Mutating a minibinder against a BolA family protein

The target is a BolA family transcriptional regulator from Pseudomonadota: MKAVDIEARISAGLEGAQVSVETDDEHHYFVTVIWTGFEGMAPLARQRAVYATLGDAFATGAVHALALKTWTPDQAK

The starting binder has 93 residues: ALEQAREVVEFFREIGGGLEALKISVLILAEPQLRDLGIPERARRAMIRILRRRLSRATPATLLREVARFYEMVDAYLAAERNGDGEAVIAAQ

The two are predicted to dock like this:
């Protein structure tokens, strides 16, 4: 799955989020999501919210792994 | 500790990225969890180093145990730090 397609799915599911996706091999992805909607969410809940935007991408084998960082804008400063 | 470890491991296992992806996900999750607990940067770095070393050796069969050991260390650190002894907990690992 291309980095731009992952970025698009996360952005569509988390409105207003800033999404950065990098990959060296199109199997392992480094993803940073900066989103005001993370305010008040515990770290695992933030992970769940992002993974939910990808639907069945892991089950189909389109995505293998994400190194996922989730920040509020204040945490990104 | 075991209940938290099970919640974390079961979530990433259900995602289905494989063992190495699960290990990376646990490591990435751990740092903000430690930060939310108010654990100072020096202690957080030491705890993550220990977790990374233990996860590098973990198999599918031992993964839950190693993650549980991590959260047990965190709980022990917080309890000991009430008396300023948290660094000793880390050193004993």
């Amino acid at each position: 799955m291309k980095a731009v397609d992952i970025e698009a799915r996360i952005s569509a599911g988390l409105e207003g989020a800033q999404v950065s996706v990098e990959t060296d091999d199109e199997h392992h992805y480094f993803v940073t999501v900066i989103w005001t909607g993370f305010e008040g969410m515990a770290p695992l809940a933030r992970q769940r919210a992002v993974y939910a935007t990808l639907g069945d991408a892991f089950a189909t084998g389109a995505v293998h792994a994400l190194a996922l960082k989730t920040w509020t804008p204040d945490q990104a400063k | 500790a075991l209940e938290q470890a099970r919640e974390v491991v079961e979530f990433f296992r259900e995602i289905g990225g494989g063992l190495e992806a699960l290990k990376i996900s646990v490591l990435i999750l751990a740092e903000p969890q430690l930060r939310d607990l108010g654990i100072p940067e020096r202690a957080r770095r030491a705890m993550i180093r220990i977790l990374r070393r233990r996860l590098s050796r973990a198999t599918p069969a031992t993964l839950l145990r190693e993650v549980a050991r991590f959260y047990e260390m965190v709980d022990a650190y917080l309890a000991a730090e009430r008396n300023g002894d948290g660094e000793a907990v880390i050193a004993a690992q």

The binder's first helix lies against target Leu44, Gln47, Arg48, Tyr51 and Phe58, while its second meets target Pro43, Leu44 and the strand from Ala65 to Leu68. Every structure and outcome here comes from computation, not laboratory measurement. Mutations are always in the binder, and each mutant is compared with its parent, the best design so far.

Which direction does predicted binding move with Ile24Leu + Gln33Phe + Asp36Val, where Ile24 has no steady contact and the other two touch target Pro43? Downward. Val36 still meets that proline, Phe33 only grazes it, Leu24 brushes target Ala65, and binder Ile28 loses target Leu68. The new hydrophobic groups seem to find little to bury against.

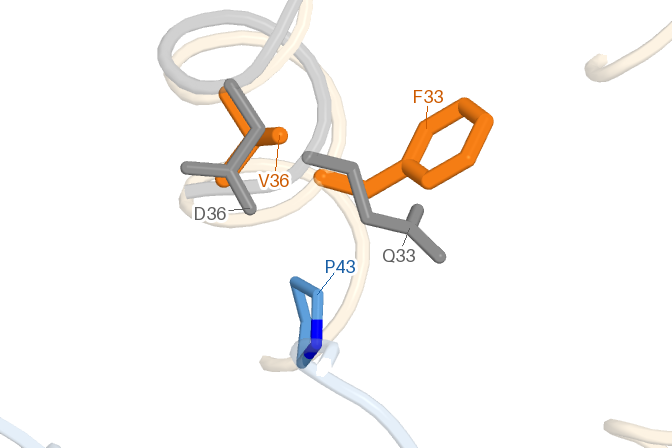
Asp36Val and Gln33Phe beside target Pro43, with old side chains gray, new ones orange and target residues blue. Here and below, any dashes link polar atoms that lie close in one sampled model; the text goes by what most predictions agree on, which may be fewer bonds.

Would Pro32Glu, replacing a proline that rests on target Pro43, help or hurt the modelled interaction? Help, and this mutant becomes the parent. Glu32 keeps that contact, forms a salt bridge with target Arg46, and hydrogen bonds to the side chain and backbone of target Thr70. Proline can make none of these bonds, which likely outweigh binder Ile28 losing target Leu68.

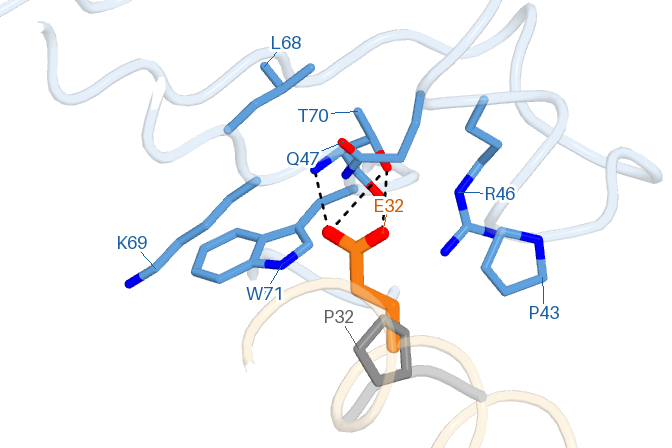
Pro32Glu among target Pro43, Arg46 and Thr70.

Binder Phe11 lies against target Leu44, Arg48 and Tyr51, Ile24 grazes target Ala67, and Glu32 bonds to target Arg46 and Thr70. Does Phe11Leu + Ile24Phe + Glu32Tyr give the target a stronger predicted partner? No, a far weaker one, which cannot be placed reliably. Losing the carboxylate and the Phe11 ring may both contribute.

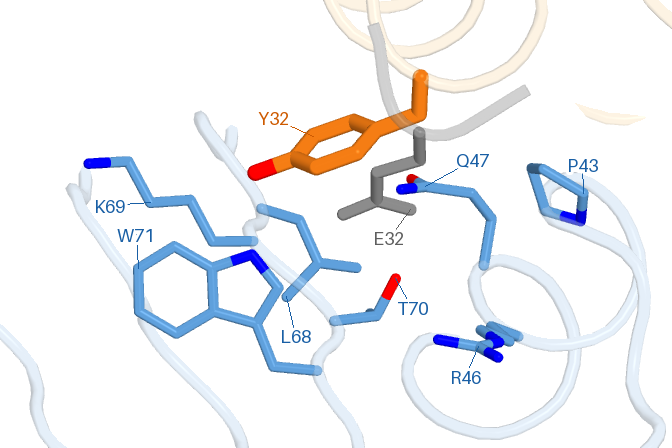
Glu32Tyr with target Pro43, Arg46 and Thr70.

Binder Ala21 brushes target Ala65, Ile28 touches target Ala67 and Lys69, and Asp36 meets target Pro43 and pairs with Arg46. What happens to computed binding with Ala21Ser + Ile28Val + Asp36Glu? It increases, and all three are carried forward. Ser21 hydrogen bonds to the target His64 backbone, Val28 adds target Leu68, and Glu36 keeps the salt bridge. Binder Glu20 also gains hydrogen bonds to target His28 and His64. The helix may sit better along the strand, though no single mutation can take the credit.

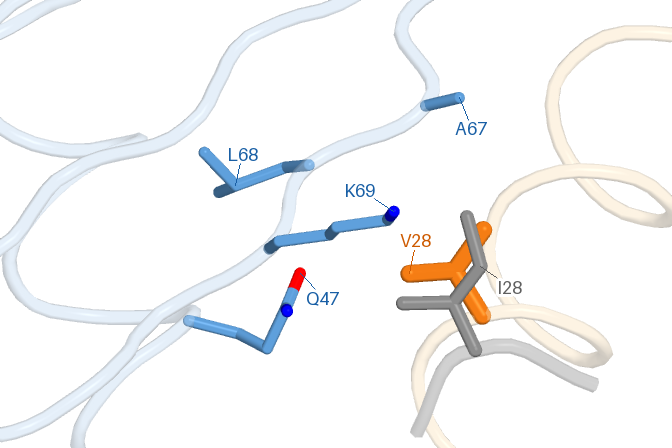
Ile28Val beside target Ala67, Leu68 and Lys69.

What is the predicted effect of Ser25Arg, replacing a serine that hydrogen bonds to target Tyr51? Strongly unfavourable. Arg25 leans on the tyrosine without that bond, binder Glu20 loses its histidine bonds, and binder Glu32 loses its salt bridge. The longer side chain may shift the helix.

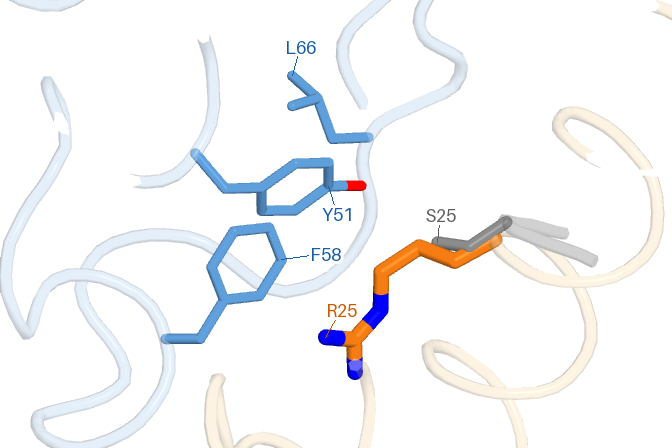
Ser25Arg with target Tyr51, Phe58 and Leu66.

Is predicted binding increased, decreased or unchanged by Leu22Arg + Ser25Arg + Arg35Trp, replacing the same serine and two residues without steady contacts? Essentially unchanged, so the parent stays. Arg22 finds no partner, Arg25 touches target Tyr51 and Phe58, and Trp35 reaches target Trp71 and Gln75. The broad indole ring plausibly offsets the cost of Arg25.

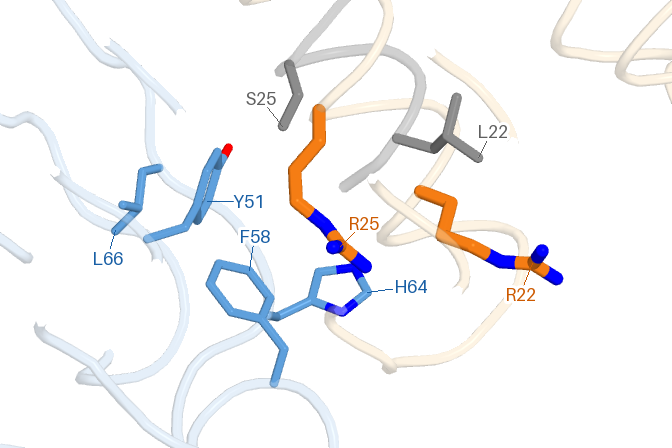
Ser25Arg and Leu22Arg with target Tyr51, Phe58 and His64.

Binder Glu20 bonds to target His28 and His64, while Gln33 and Glu36 touch target Pro43, the latter also pairing with target Arg46. Which way does modelled binding move with Glu20Asp + Gln33Glu + Glu36Asn? Downward. The proline contacts survive, but the shorter Asp20 misses the histidines, and neither Asn36 nor binder Glu32 has a salt bridge to Arg46. Lost charge pairing is a likely contributor.

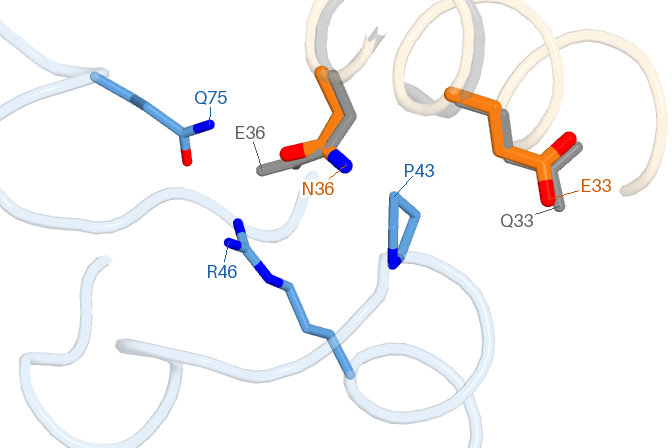
Glu36Asn and Gln33Glu near target Pro43, Arg46 and Gln75.

Binder Glu7 touches target Leu44, Ile15 touches target Tyr51 and Phe58, and Ser25 bonds to that tyrosine. Would Glu7Val + Ile15Thr + Ser25Arg help or hurt predicted binding? Hurt, badly. Val7 only skims target Leu44 and Arg48, while Thr15 and Arg25 each meet both aromatic residues. Arg25, already costly alone, could explain much of the drop.

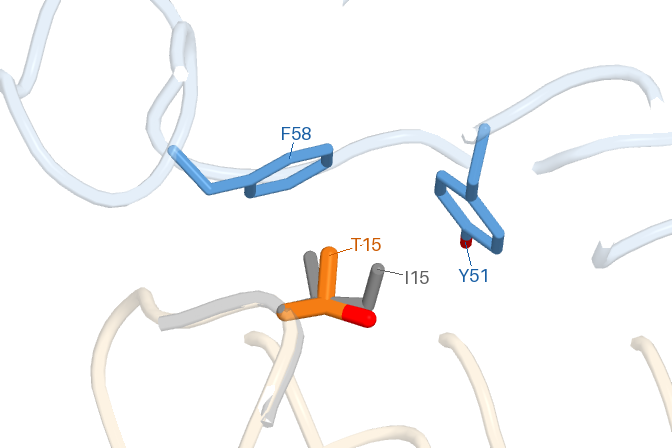
Ile15Thr beside target Tyr51 and Phe58.

Does Phe11Asn, removing the ring that lies against target Leu44, Arg48 and Tyr51, make a stronger predicted partner? No, a much weaker one. Asn11 hydrogen bonds to Arg48 but loses Tyr51, and binder Glu20 and Glu32 lose their histidine bonds and salt bridge, respectively. A small polar group apparently cannot replace the ring's nonpolar surface.

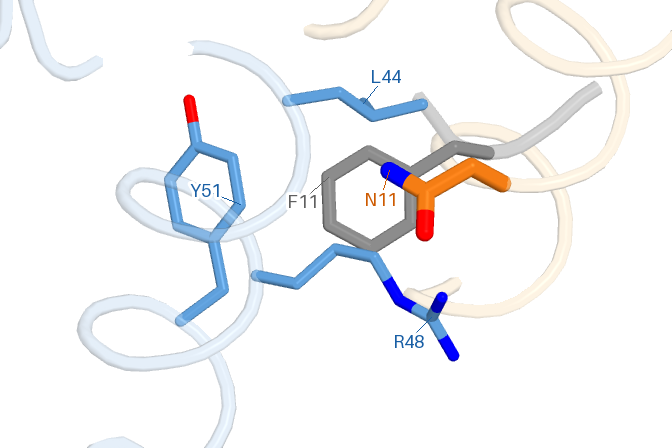
Phe11Asn among target Leu44, Arg48 and Tyr51.

Binder Glu20 bonds to the target histidines, Leu29 covers target Pro43 and Leu44, and Glu36 pairs with target Arg46. What happens to computed binding with Glu20Phe + Leu29Ile + Glu36Val? It falls sharply. Phe20 touches target His28 and Ala65, and Ile29 adds target Gln47, but Val36 cannot form a salt bridge and binder Glu32 loses its own. The added packing seems a poor trade for these polar bonds.

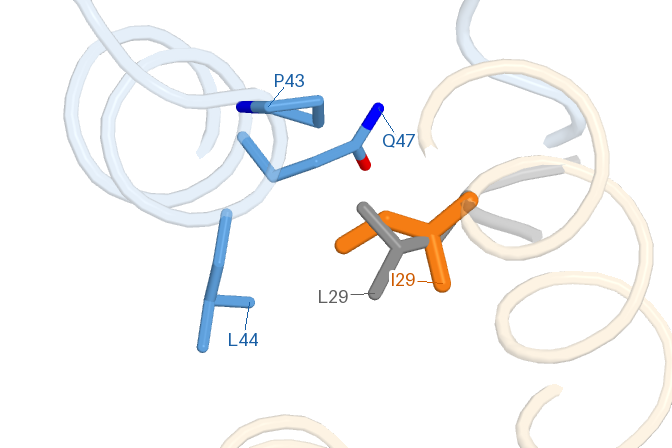
Leu29Ile beside target Pro43, Leu44 and Gln47.

Binder Phe12 and Ser25 both contact target Tyr51, and Ser21 bonds to the target His64 backbone. What is the expected effect of Phe12Val + Ser21Gly + Ser25Asp? Very unfavourable, with no dependable bound arrangement. A ring and both hydroxyls are gone, and glycine may loosen the helix, but these causes cannot be separated.

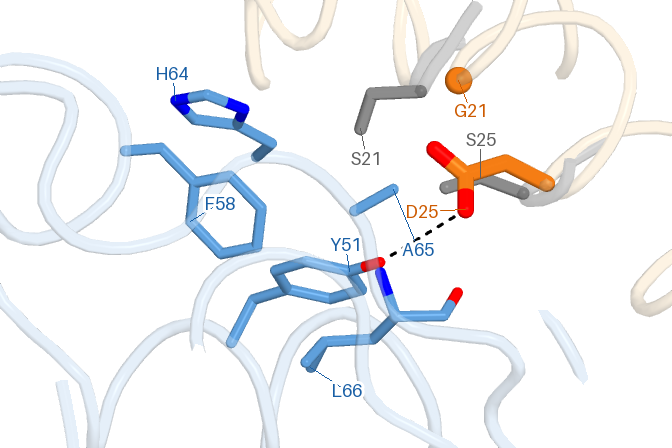
Ser21Gly and Ser25Asp with target Tyr51, His64 and Ala65.

Is modelled binding increased, decreased or unchanged by Phe11Asp + Ser25Val + Glu32Tyr, replacing the ring on target Leu44, the hydroxyl on target Tyr51 and the carboxylate on target Arg46? Greatly decreased, and the binder's position becomes uncertain. As in the earlier mutant lacking both Phe11 and Glu32, removing these anchors together is the probable cause.

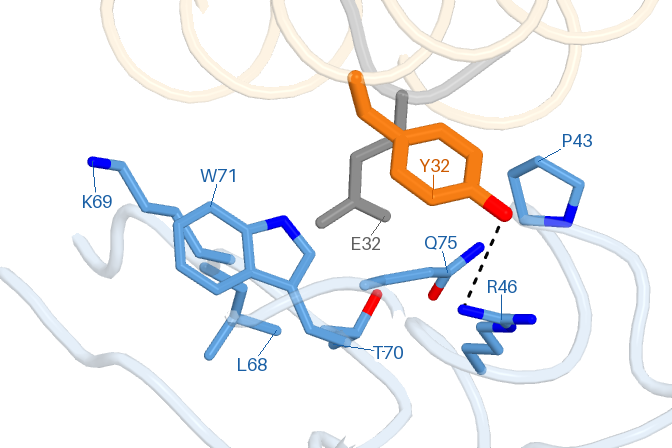
Glu32Tyr with target Arg46, Lys69 and Thr70.

Would Phe11Trp + Glu32Asp + Arg69Ala help or hurt predicted binding, given that it changes the same ring and carboxylate plus a binder arginine with no steady contact? Hurt. Trp11 keeps the old contacts and adds target Gln47, and Ala69 stays out of contact. Asp32 still bonds to target Thr70 but loses its backbone, along with target Arg46 and Gln47, suggesting that length matters as well as charge.

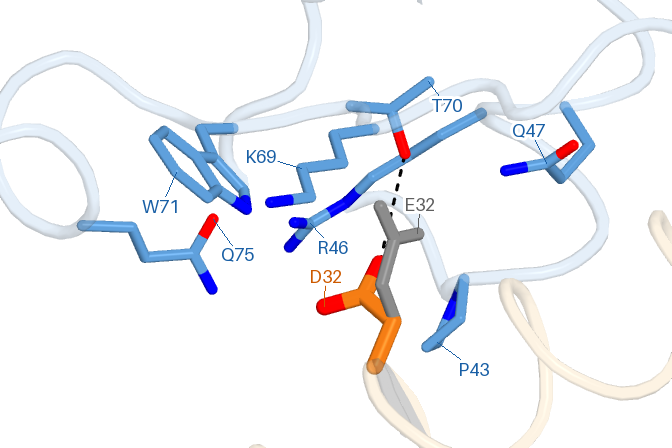
Glu32Asp near target Arg46, Gln47 and Thr70.

Binder Ser21 meets target His64 and Ala65, Gln33 touches target Pro43, and binder Ala68 has no steady partner. Does Ser21Ala + Gln33Glu + Ala68Glu give stronger predicted binding? No, about the same, and the parent is retained. Ala21 loses the backbone bond but keeps Ala65, Glu33 keeps Pro43, and Glu68 gains nothing. The serine's hydrogen bond appears dispensable here.

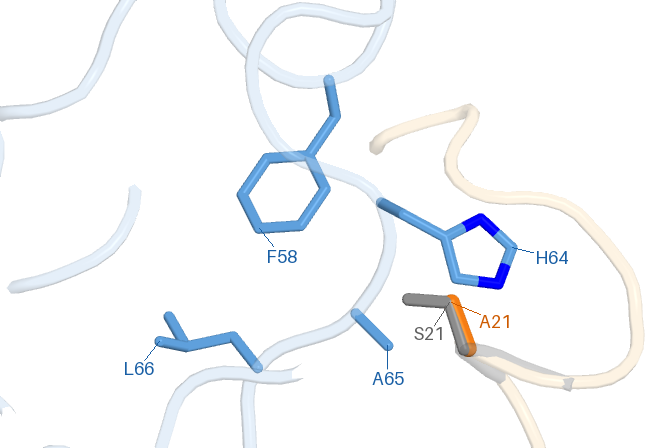
Ser21Ala beside target His64 and Ala65.

Binder Ile15 touches target Tyr51 and Phe58, Ser25 bonds to that tyrosine, and Arg35 lacks a steady contact. What happens to computed binding with Ile15Gln + Ser25Arg + Arg35Trp? It increases, making this the new parent. Gln15 keeps only Tyr51, Arg25 meets both rings, and Trp35 lies against target Trp71 and Gln75. Binder Glu20 loses its histidine bonds, but Glu32 keeps its salt bridge. Since Arg25 and Trp35 only broke even alongside Leu22Arg, Gln15 may help by leaving the arginine room near Phe58.

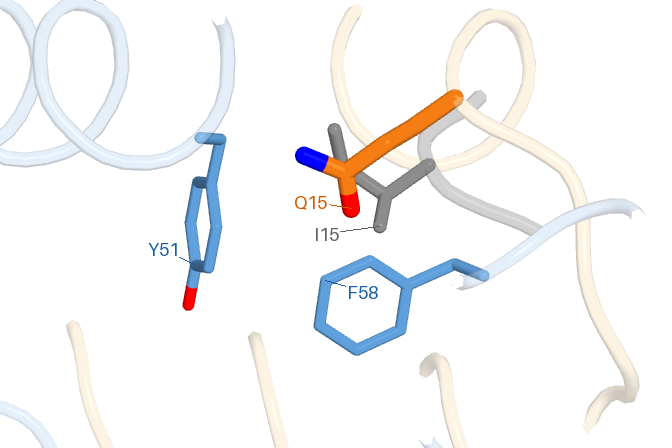
Ile15Gln beside target Tyr51 and Phe58.

Binder Gly17, in a loop, skims target Phe58 and Ala59, Leu29 covers target Pro43, Leu44 and Gln47, and Trp35 meets target Trp71 and Gln75. What is the predicted effect of Gly17Tyr + Leu29Trp + Trp35Thr? Severely unfavourable, and no trustworthy complex emerges. Crowding at position 29, a strained loop and the loss of Trp35 are all possible reasons.

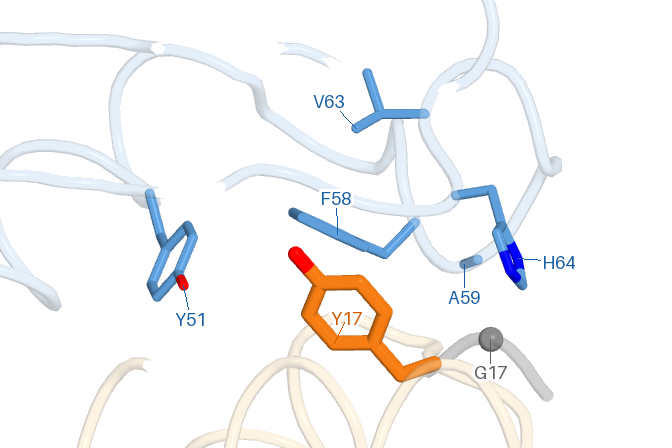
Gly17Tyr, overlaid on the parent's pose, near target Phe58 and Ala59.

Is expected binding increased, decreased or unchanged by Ser21Lys, replacing the serine nestled against target His64 and bonded to its backbone? Greatly decreased. Lys21 touches target Ala65, but binder Ile24 loses that residue, Arg25 loses target Phe58, and Glu32 loses its salt bridge. Because alanine is tolerated here, lysine's bulk or charge is a likelier cause than the missing hydrogen bond.

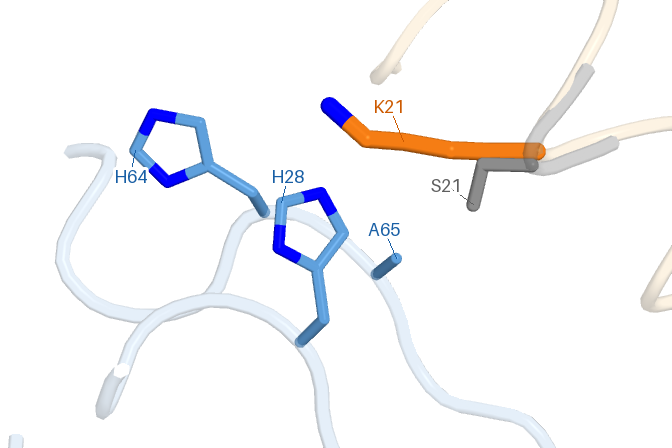
Ser21Lys, with the parent overlaid on the mutant's pose, near target His28, His64 and Ala65.

The best design carries Pro32Glu, then Ala21Ser + Ile28Val + Asp36Glu, then Ile15Gln + Ser25Arg + Arg35Trp. It has a confidently modelled interface and is predicted to bind far better than the start: ALEQAREVVEFFREQGGGLESLKIRVLVLAEEQLWELGIPERARRAMIRILRRRLSRATPATLLREVARFYEMVDAYLAAERNGDGEAVIAAQ

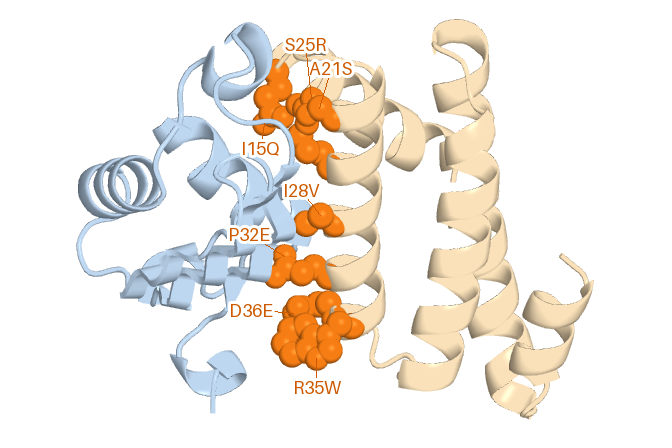
The final complex, with the target pale blue, the binder pale orange and mutated side chains as orange spheres.

Against this target, the predictions favor glutamate at binder position 32, long enough to reach target Arg46 and Thr70, supported by another acid at 36. They favor phenylalanine at 11 against target Leu44, Arg48 and Tyr51, and a small residue at 21. The best design also has aliphatic residues at 28 and 29, on the target's strand and Pro43 respectively, and tryptophan at 35 against target Trp71, though none of these is tested alone. Arginine at 25 is favored only in company with Gln15 and Trp35. The predictions argue against shortening or neutralizing Glu32, removing the charge at 36, placing a small polar residue at 11, or putting lysine at 21.